This site on a toxin from Piscirickettsiaceae poses a problem of mixed chemistry. Its helices and a neighboring strand present hydrophobic side chains beside acidic and basic ones, so an antibody Fv must cover greasy surface while finding partners for any charges it shields from water.

Target: MREIVLTKEAENDLEKIARYTIENFGLVQAEKYYFGLSNAFDTLAQYPDLGLNCTSLKPDLSRFVYQYHTIYFTSDLCCLKVYRVLSQKQDPLRQFSE

Starting Fv: VH: EVQLLESGGGVVQPGGSLRLSCAASGFLFIFFTMNWVRQAPGRGLEWVSAISQANFAKYYADSVKGRFTISRDNSKNTLYLQMNSLRAEDTAVYYCAKKDSVDYDDDYFLAIKYWGQGTLVTVSS VL: DIVMTQSPLSLPVTPGEPASISCRSSQSLLDSDGINYLDWYLQKPGQSPQLLIYLASNRASGVPDRFSGSGSGTDFTLKISRVEAEDVGVYYCMQSFEYPYTFGQGTRLEIK

Structure prediction before any mutation:
């Protein structure tokens, strides 16, 4: 299984997800969502081909939808690099432009 | 309030192993990146390892990669550092440290903000 | 790994006088978001480190305004406009641009 690496932006995305889910759904649901999201990362580290190609945003970029968020990542033999974890309401073009 | 309490330090011979623990309280542990930072006696700070929120990612300094393993038990609010193949240069006070949000230009960023008291590891023959 | 170099390593200062500490990185800490990922820490005698300045120039909560950080890219400076006795300790810069994080060697500030 590949090692998982987060960009600074992805680490911040995870912080914002935690704040939102606690505020709107409470602690128990937030922890459950975080656990499910962590399992999705582990699944992608083992099976990165489950992601859909979105090279229009960035070369070799893939995406995977987990409930209300899309995980944007690349993979190679050693690593799964997670670039962003964006909600349906966020524009990926603005997040990956320039 | 954020409280971080390290334990598990002691004296061990080269090649030995130790497991450090950090008991965390006063915050929702699973949602925060946790760090180990060490300081050899009379020396400067050295970042050792980090484990992201939940357990999404783990990172290590080159000096400890392959020998140390960071982990967390989110049900017990406890951070761990398993240290194997210990060397004399691993002698240090080991601090548990918590990343937290800092404000910049109407957005949030992360910085290592809260530190424990440290636990002493001595590796000697 | 990004190497962080501080100078001076020892800084004796007369109370009431200014102090300045330099930190240089082996690569730019300025990211595409326009932010410099450099933090400053103070470790007072017998205490754990405490965050002093984050993202090059922002004072952490409770830090007096006599402390200021500046710089960009590879060169950063921490200034104390008027050193007080409580400022004694070791000052560290640390890059948070990429893992593994790395500290400078530390600058020991002492009252002479």
């Amino acid at each position: 299984m590949r090692e998982i690496v987060l960009t600074k932006e992805a680490e911040n995305d995870l912080e914002k997800i935690a704040r939102y889910t606690i505020e709107n759904f409470g602690l128990v649901q937030a922890e459950k969502y975080y656990f499910g999201l962590s399992n999705a990362f582990d699944t992608l580290a083992q099976y990165p081909d489950l992601g859909l190609n979105c090279t229009s945003l960035k070369p070799d970029l893939s995406r995977f939808v987990y409930q209300y968020h899309t995980i944007y990542f690349t993979s190679d033999l050693c690593c799964l690099k997670v670039y962003r974890v964006l909600s349906q309401k966020q524009d990926p073009l603005r997040q990956f432009s320039e | 309030e954020v409280q971080l309490l390290e334990s598990g330090g002691g004296v061990v011979q080269p090649g030995g192993s130790l497991r450090l623990s950090c008991a965390a309280s006063g915050f929702l542990f699973i949602f925060f990146t946790m760090n180990w930072v060490r300081q050899a006696p009379g020396r400067g700070l050295e970042w050792v390892s980090a484990i992201s929120q939940a357990n999404f990612a783990k990172y290590y300094a080159d000096s400890v990669k392959g020998r140390f393993t960071i982990s967390r038990d989110n049900s017990k609010n406890t951070l761990y550092l398993q240290m194997n193949s210990l060397r004399a240069e691993d002698t240090a006070v080991y601090y548990c440290a918590k990343k937290d949000s800092v404000d910049y230009d109407d957005d949030y960023f992360l910085a290592i903000k809260y530190w424990g008291q440290g636990t002493l590891v001595t590796v000697s023959s | 790994d990004i190497v962080m170099t501080q100078s001076p390593l020892s800084l004796p200062v007369t109370p009431g006088e200014p102090a300045s500490i330099s930190c240089r990185s082996s690569q730019s800490l300025l990211d595409s978001d326009g932010i410099n990922y450099l933090d400053w820490y103070l470790q007072k005698p017998g205490q754990s480190p405490q965050l002093l300045i984050y993202l090059a120039s922002n004072r952490a909560s409770g830090v007096p305004d006599r402390f200021s950080g500046s710089g960009s890219g590879t060169d950063f400076t921490l200034k104390i406009s008027r050193v007080e006795a409580e400022d004694v300790g070791v000052y560290y810069c640390m890059q948070s641009f990429e893992y593994p994080y790395t500290f400078g060697q530390g600058t020991r500030l002492e009252i002479k």

All structures here are modeled, and every effect on binding is a prediction, not a measurement. Numbering is sequential along each chain. Each trial is built on and compared with the reference, the best design so far.

## Trial 1: Larger side chains

What does heavy-chain F56Y/Y59R/F109W do? F56 nestles among target L14, Y34, L37, S38 and F41; Y59 touches target V5 and hydrogen-bonds to the L6 backbone; F109 grazes target N12.

Computed binding goes down sharply. R59 gains a salt bridge to target E3 and W109 meets target K8 and N12, but the backbone bond disappears and Y56 leaves target L14, Y34 and L37. Those losses probably outweigh the gains.

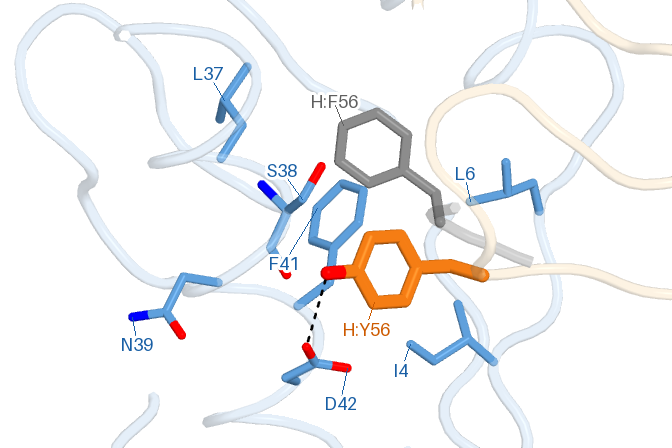
Heavy-chain F56Y near target L37, S38 and F41, with the old side chain gray, the new one orange and target residues blue. Throughout, dashed lines are the polar contacts of just the one model drawn; the text counts only contacts that most of the models share.

## Trial 2: An acid at position 30

How does heavy-chain I30E fare, given that the isoleucine only brushes target E31 and Y34?

It is predicted to bind better and becomes the reference. The glutamate rests against target E31 despite their like charges. Closer packing may help, but the contacts do not readily explain the gain.

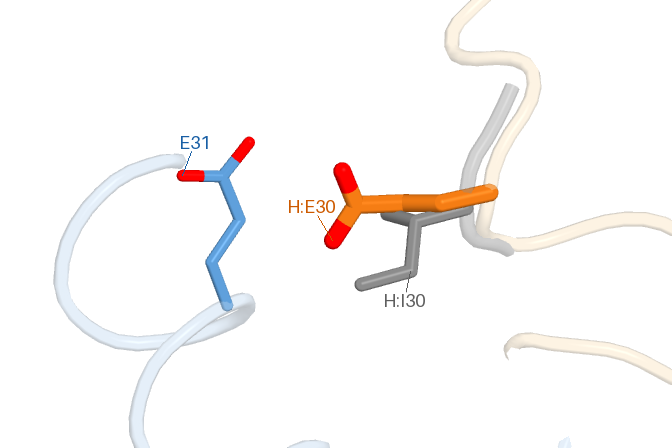
Heavy-chain I30E beside target E31.

## Trial 3: Added positive charge

What about heavy-chain F56K/F109M with light-chain S96R? F56 occupies the target's hydrophobic patch around F41, while F109 and S96 skim target N12 and K8, respectively.

The combination is computed to be strongly unfavorable, and no reliable binding arrangement emerges. Burying lysine in that patch could be costly, though its effect is not isolated.

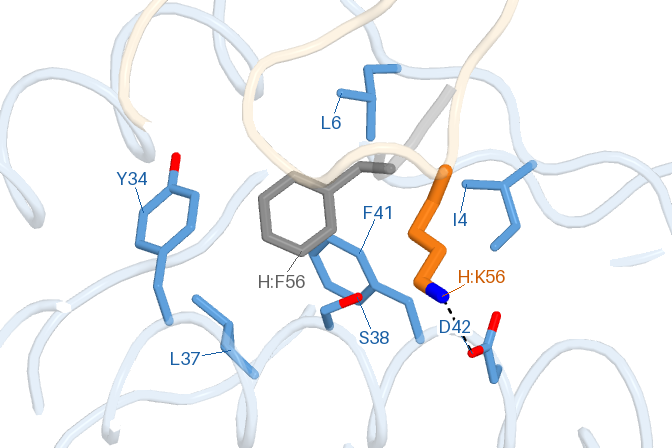
Heavy-chain F56K with target Y34, L37 and F41.

## Trial 4: Leucine for a ring

Does light-chain F97L matter, when the phenylalanine hydrogen-bonds to target K8 through its backbone?

Computed binding is essentially unchanged, and the reference keeps F97. Leucine makes only marginal contact with target K8, suggesting that the ring contributes little.

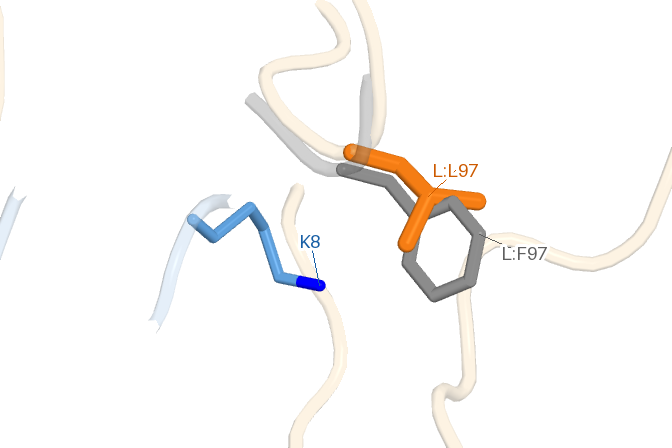
Light-chain F97L beside target K8.

## Trial 5: Along the charged helix

What follows from heavy-chain T33V/D107E/Y108K? T33 hydrogen-bonds to target E11, and D107 forms a salt bridge with target K16. Y108 lies against target K16 and R19, its backbone bonding to N12.

These replacements are predicted to stabilize the complex, and all join the reference. V33 packs against target E11, while E107 and K108 largely disengage. Elsewhere, heavy-chain S101 gains a hydrogen bond to target E15, heavy-chain L110 reaches target N12, and light-chain Y99 settles against target E11. The loops may fit better overall, but no single replacement can be credited.

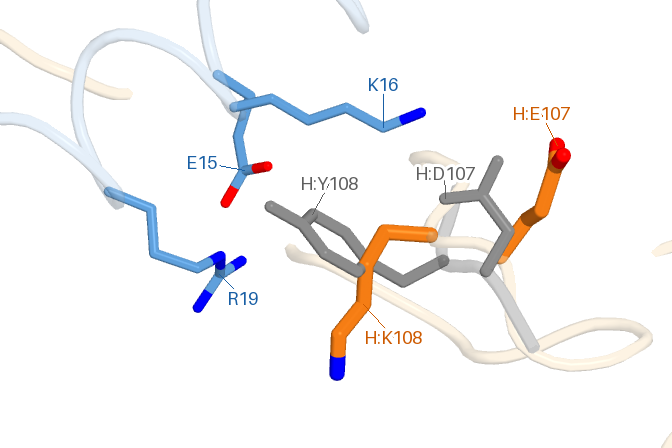
Heavy-chain D107E/Y108K near target E15, K16 and R19.

## Trial 6: Proline in a loop

What happens with light-chain Y99P, which replaces a tyrosine that both packs against and hydrogen-bonds to target E11?

The variant is predicted to bind far more weakly. Proline makes no lasting target contact, and heavy-chain S101 loses its bond to target E15. Losing tyrosine's ring and hydroxyl is a likely cause.

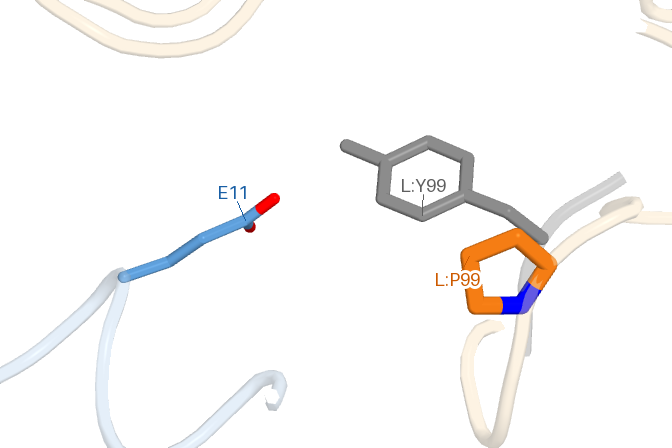
Light-chain Y99P beside target E11.

## Trial 7: Isoleucine again

How does the current reference respond to heavy-chain E30I, removing the acid that sits against target E31?

Computed binding goes down steeply. Isoleucine touches target F35 instead, while heavy-chain S101 and L110 lose their respective links to target E15 and N12. This agrees with trial 2 and suggests that glutamate influences how the whole Fv sits.

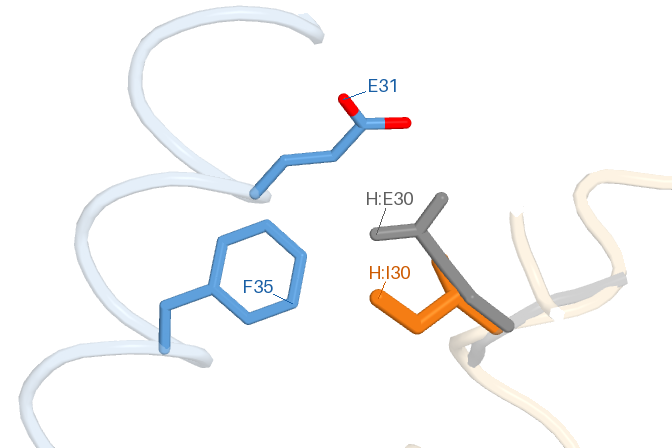
Heavy-chain E30I with target E31 and F35.

## Trial 8: Redistributing aromatics

What comes of heavy-chain F31L/K108Y with light-chain Y37D? F31 spans target A18, I22, L27, A30, E31 and Y34; K108 grazes target N12 and K16; Y37 leans on target K8.

This set is predicted to destabilize the complex severely. L31 retains only target A18, I22 and Y34, and packing thins elsewhere too. New salt bridges, from light-chain D37 to target K8 and heavy-chain E107 to target K16, apparently cannot compensate.

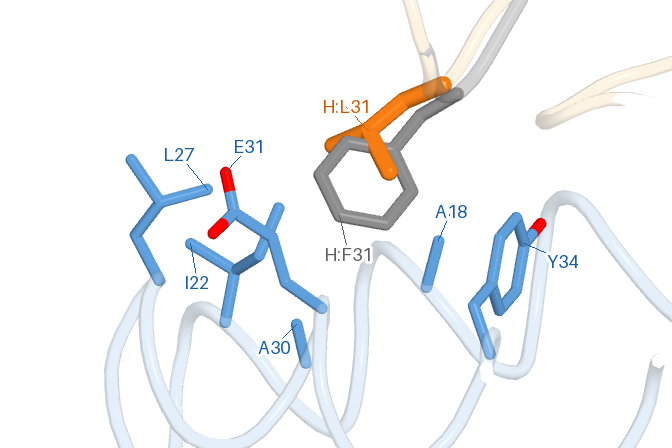
Heavy-chain F31L among target A18, I22, L27 and Y34.

## Trial 9: Smaller residues

Where does heavy-chain F56G with light-chain Y37S/F97P lead? F56 covers the patch around target F41, and both light-chain residues contact target K8.

The design is predicted to bind much worse, with no dependable placement on the toxin. Glycine has no side chain to fill the patch, although the light-chain replacements may also contribute.

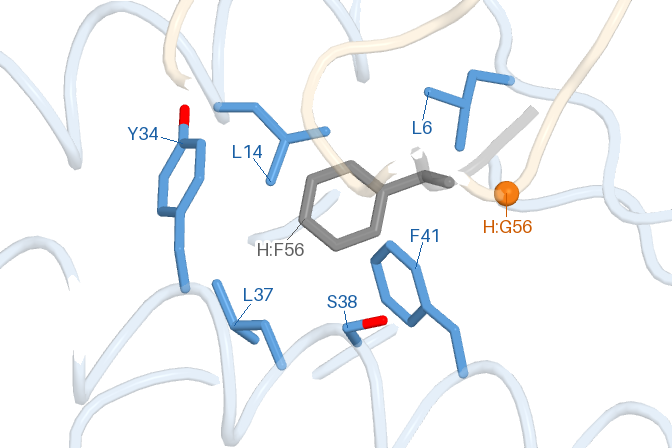
Heavy-chain F56G, overlaid on the earlier design's pose, near target L14, Y34 and F41.

## Trial 10: Different shapes

How does heavy-chain F31I/Y59R/L110F compare? F31 contacts the surface around target I22, Y59 holds the target strand at V5 and L6, and L110 lies along target E11, N12 and E15.

It is computed to be highly unfavorable. The bound geometry is uncertain, so disrupted packing at several places is only a plausible explanation.

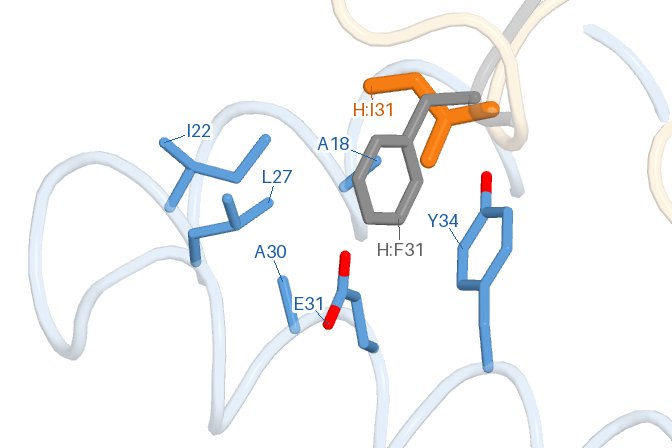
Heavy-chain F31I, superimposed on the earlier design's pose, with target I22, L27 and Y34.

## Trial 11: Polar partners

What is the effect of heavy-chain S101Y/K108R with light-chain Y99A? S101 hydrogen-bonds to target E15 and R19, K108 skims target N12 and K16, and Y99 engages target E11.

Computed binding goes down a long way, leaving no trustworthy structure to inspect. Tyrosine may crowd the serine's space, while alanine cannot supply the side-chain bond to target E11.

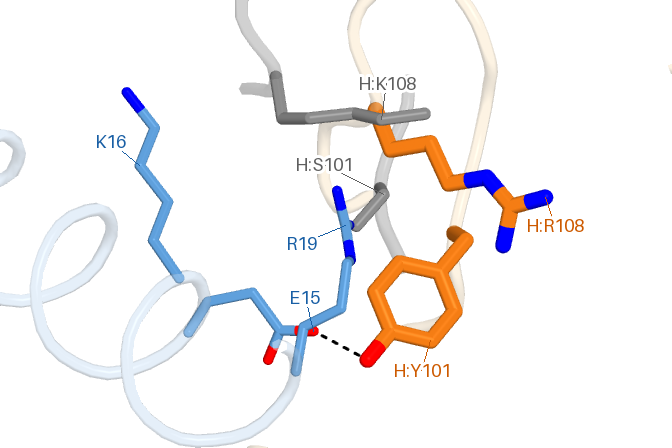
Heavy-chain S101Y/K108R near target E15, K16 and R19.

## Trial 12: An amide at position 109

Does heavy-chain F109Q change anything, where phenylalanine lightly touches target N12?

It is predicted to bind about equally well, so the reference stands. Glutamine's contact is just as faint. The heavy-chain K108 backbone gains a bond to target N12, perhaps offsetting contacts lost by heavy-chain S101 and L110.

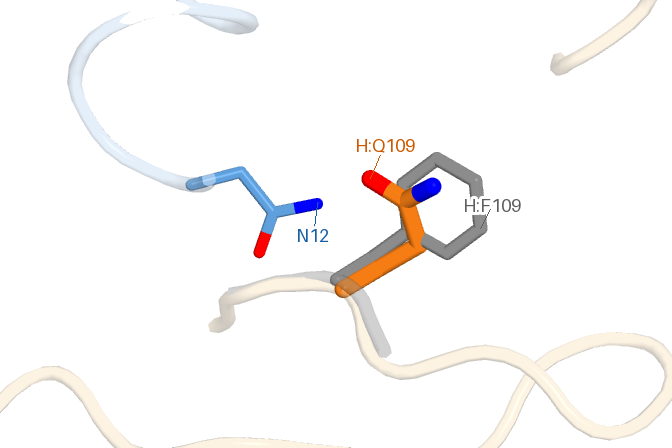
Heavy-chain F109Q beside target N12.

## Trial 13: At the strand

Can leucine stand in for tyrosine in heavy-chain Y59L? The original residue packs against target V5 and hydrogen-bonds to the L6 backbone.

This replacement is predicted to destabilize the complex greatly. The Fv adopts a different pose, with L59 against target L27. Tyrosine's hold on the strand probably helps orient the antibody.

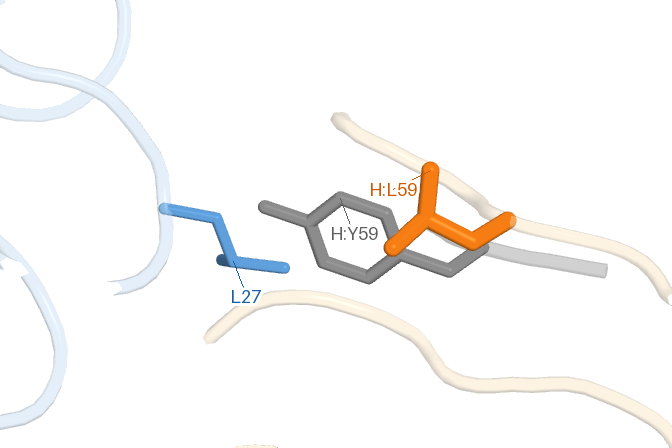
Heavy-chain Y59L near target L27, with the old binder overlaid on the new pose.

## Trial 14: A hydroxyl at position 56

What does heavy-chain F56Y/F109L with light-chain S96N bring? F56 sits in its hydrophobic patch, while F109 and S96 just reach target N12 and K8, respectively.

The variant is predicted to bind far worse. Y56 hydrogen-bonds to the target Y34 backbone but no longer packs against Y34 or L37, and heavy-chain V33 and S101 lose contacts. L109 and N96 remain peripheral, making the added hydroxyl the leading suspect, though an unproven one.

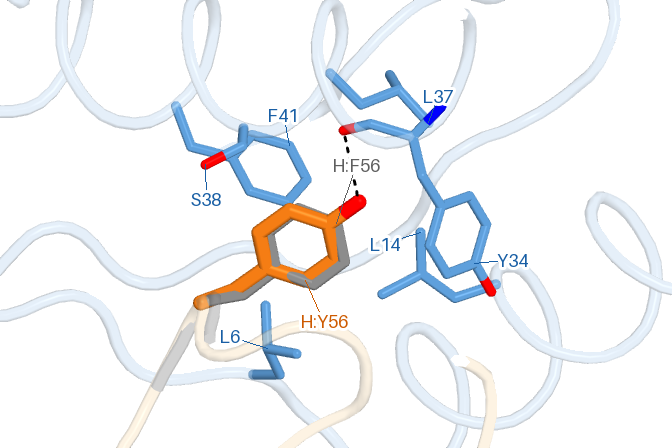
Heavy-chain F56Y among target L14, Y34, L37 and F41.

## Trial 15: Alanine alone

What does light-chain Y99A do by itself, replacing the tyrosine that meets target E11?

It is computed to be very unfavorable. Alanine has no stable target contact, and the pose changes. Since proline also fares poorly here, the missing tyrosine is the simplest shared explanation.

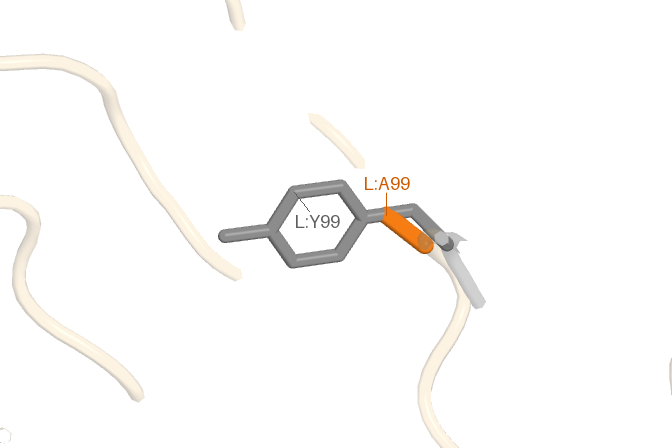
Light-chain Y99A, with the old binder superimposed on the new pose.

## Trial 16: Helix and strand contacts

How about heavy-chain L28R/F31L/Y59F? L28 and F31 share target I22 and L27, while Y59 meets target V5 and L6.

The design is predicted to bind much more weakly, and its position on the toxin is unresolved. A charge near hydrophobic surface, a smaller side chain and a missing hydroxyl could each contribute.

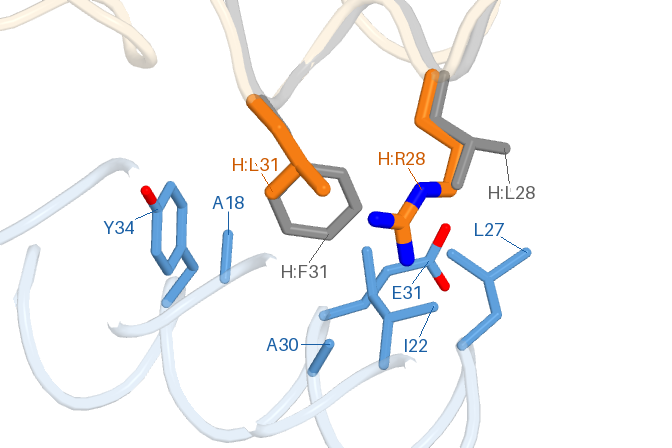
Heavy-chain L28R/F31L, overlaid on the earlier design's pose, near target I22, L27 and Y34.

## Trial 17: An amide at position 56

What happens when heavy-chain F56N alone replaces the ring touching target L14, Y34, L37, S38 and F41?

Computed binding goes down drastically, with no convincing bound arrangement. This isolates position 56, where a small polar amide probably cannot replace phenylalanine's hydrophobic packing.

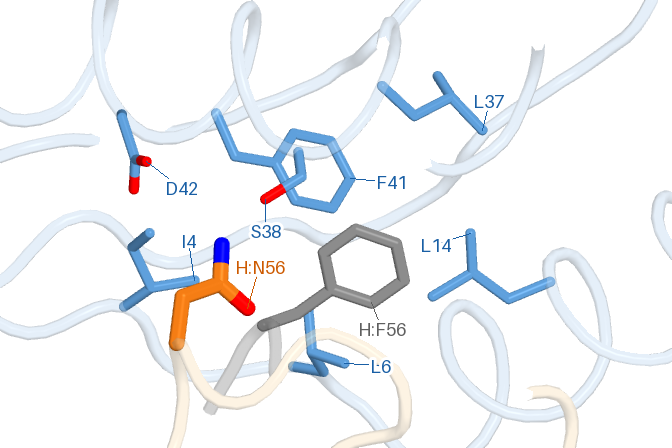
Heavy-chain F56N, superimposed on the earlier design's pose, near target L14, L37 and F41.

## What the predictions favor

The best design overall comes from trial 5. It carries heavy-chain I30E/T33V/D107E/Y108K with an unchanged light chain, and is predicted to bind more tightly than the start.

Final Fv: VH: EVQLLESGGGVVQPGGSLRLSCAASGFLFEFFVMNWVRQAPGRGLEWVSAISQANFAKYYADSVKGRFTISRDNSKNTLYLQMNSLRAEDTAVYYCAKKDSVDYDDEKFLAIKYWGQGTLVTVSS VL: DIVMTQSPLSLPVTPGEPASISCRSSQSLLDSDGINYLDWYLQKPGQSPQLLIYLASNRASGVPDRFSGSGSGTDFTLKISRVEAEDVGVYYCMQSFEYPYTFGQGTRLEIK

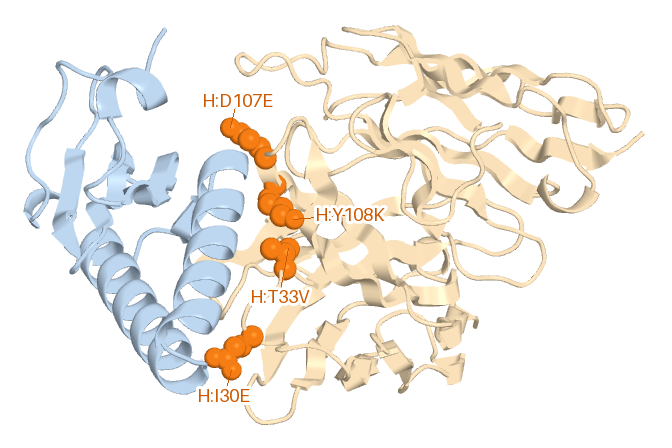
The final complex, with the target pale blue, the binder pale orange and side chains that differ from the start as orange spheres.

The predictions favor aromatic anchors matched to their surroundings. Single replacements support phenylalanine at heavy-chain 56 for the hydrophobic patch, tyrosine at heavy-chain 59 for the strand, and tyrosine at light-chain 99 for target E11. Heavy-chain F31 also appears important for its broad packing, although it is only ever changed alongside other residues.

Around these anchors, the modeled interface pairs heavy-chain K99 with target E11, heavy-chain S101 with target E15 and R19, and light-chain D31 with target K8. Glutamate is favored over isoleucine at heavy-chain 30 despite the neighboring acid, and heavy-chain V33, E107 and K108 are favored as a group. Light-chain 97 tolerates leucine, and heavy-chain 109 tolerates glutamine.

The changes to avoid are shrinking the anchors, making heavy-chain 56 more polar, and trading broad packing for extra salt bridges.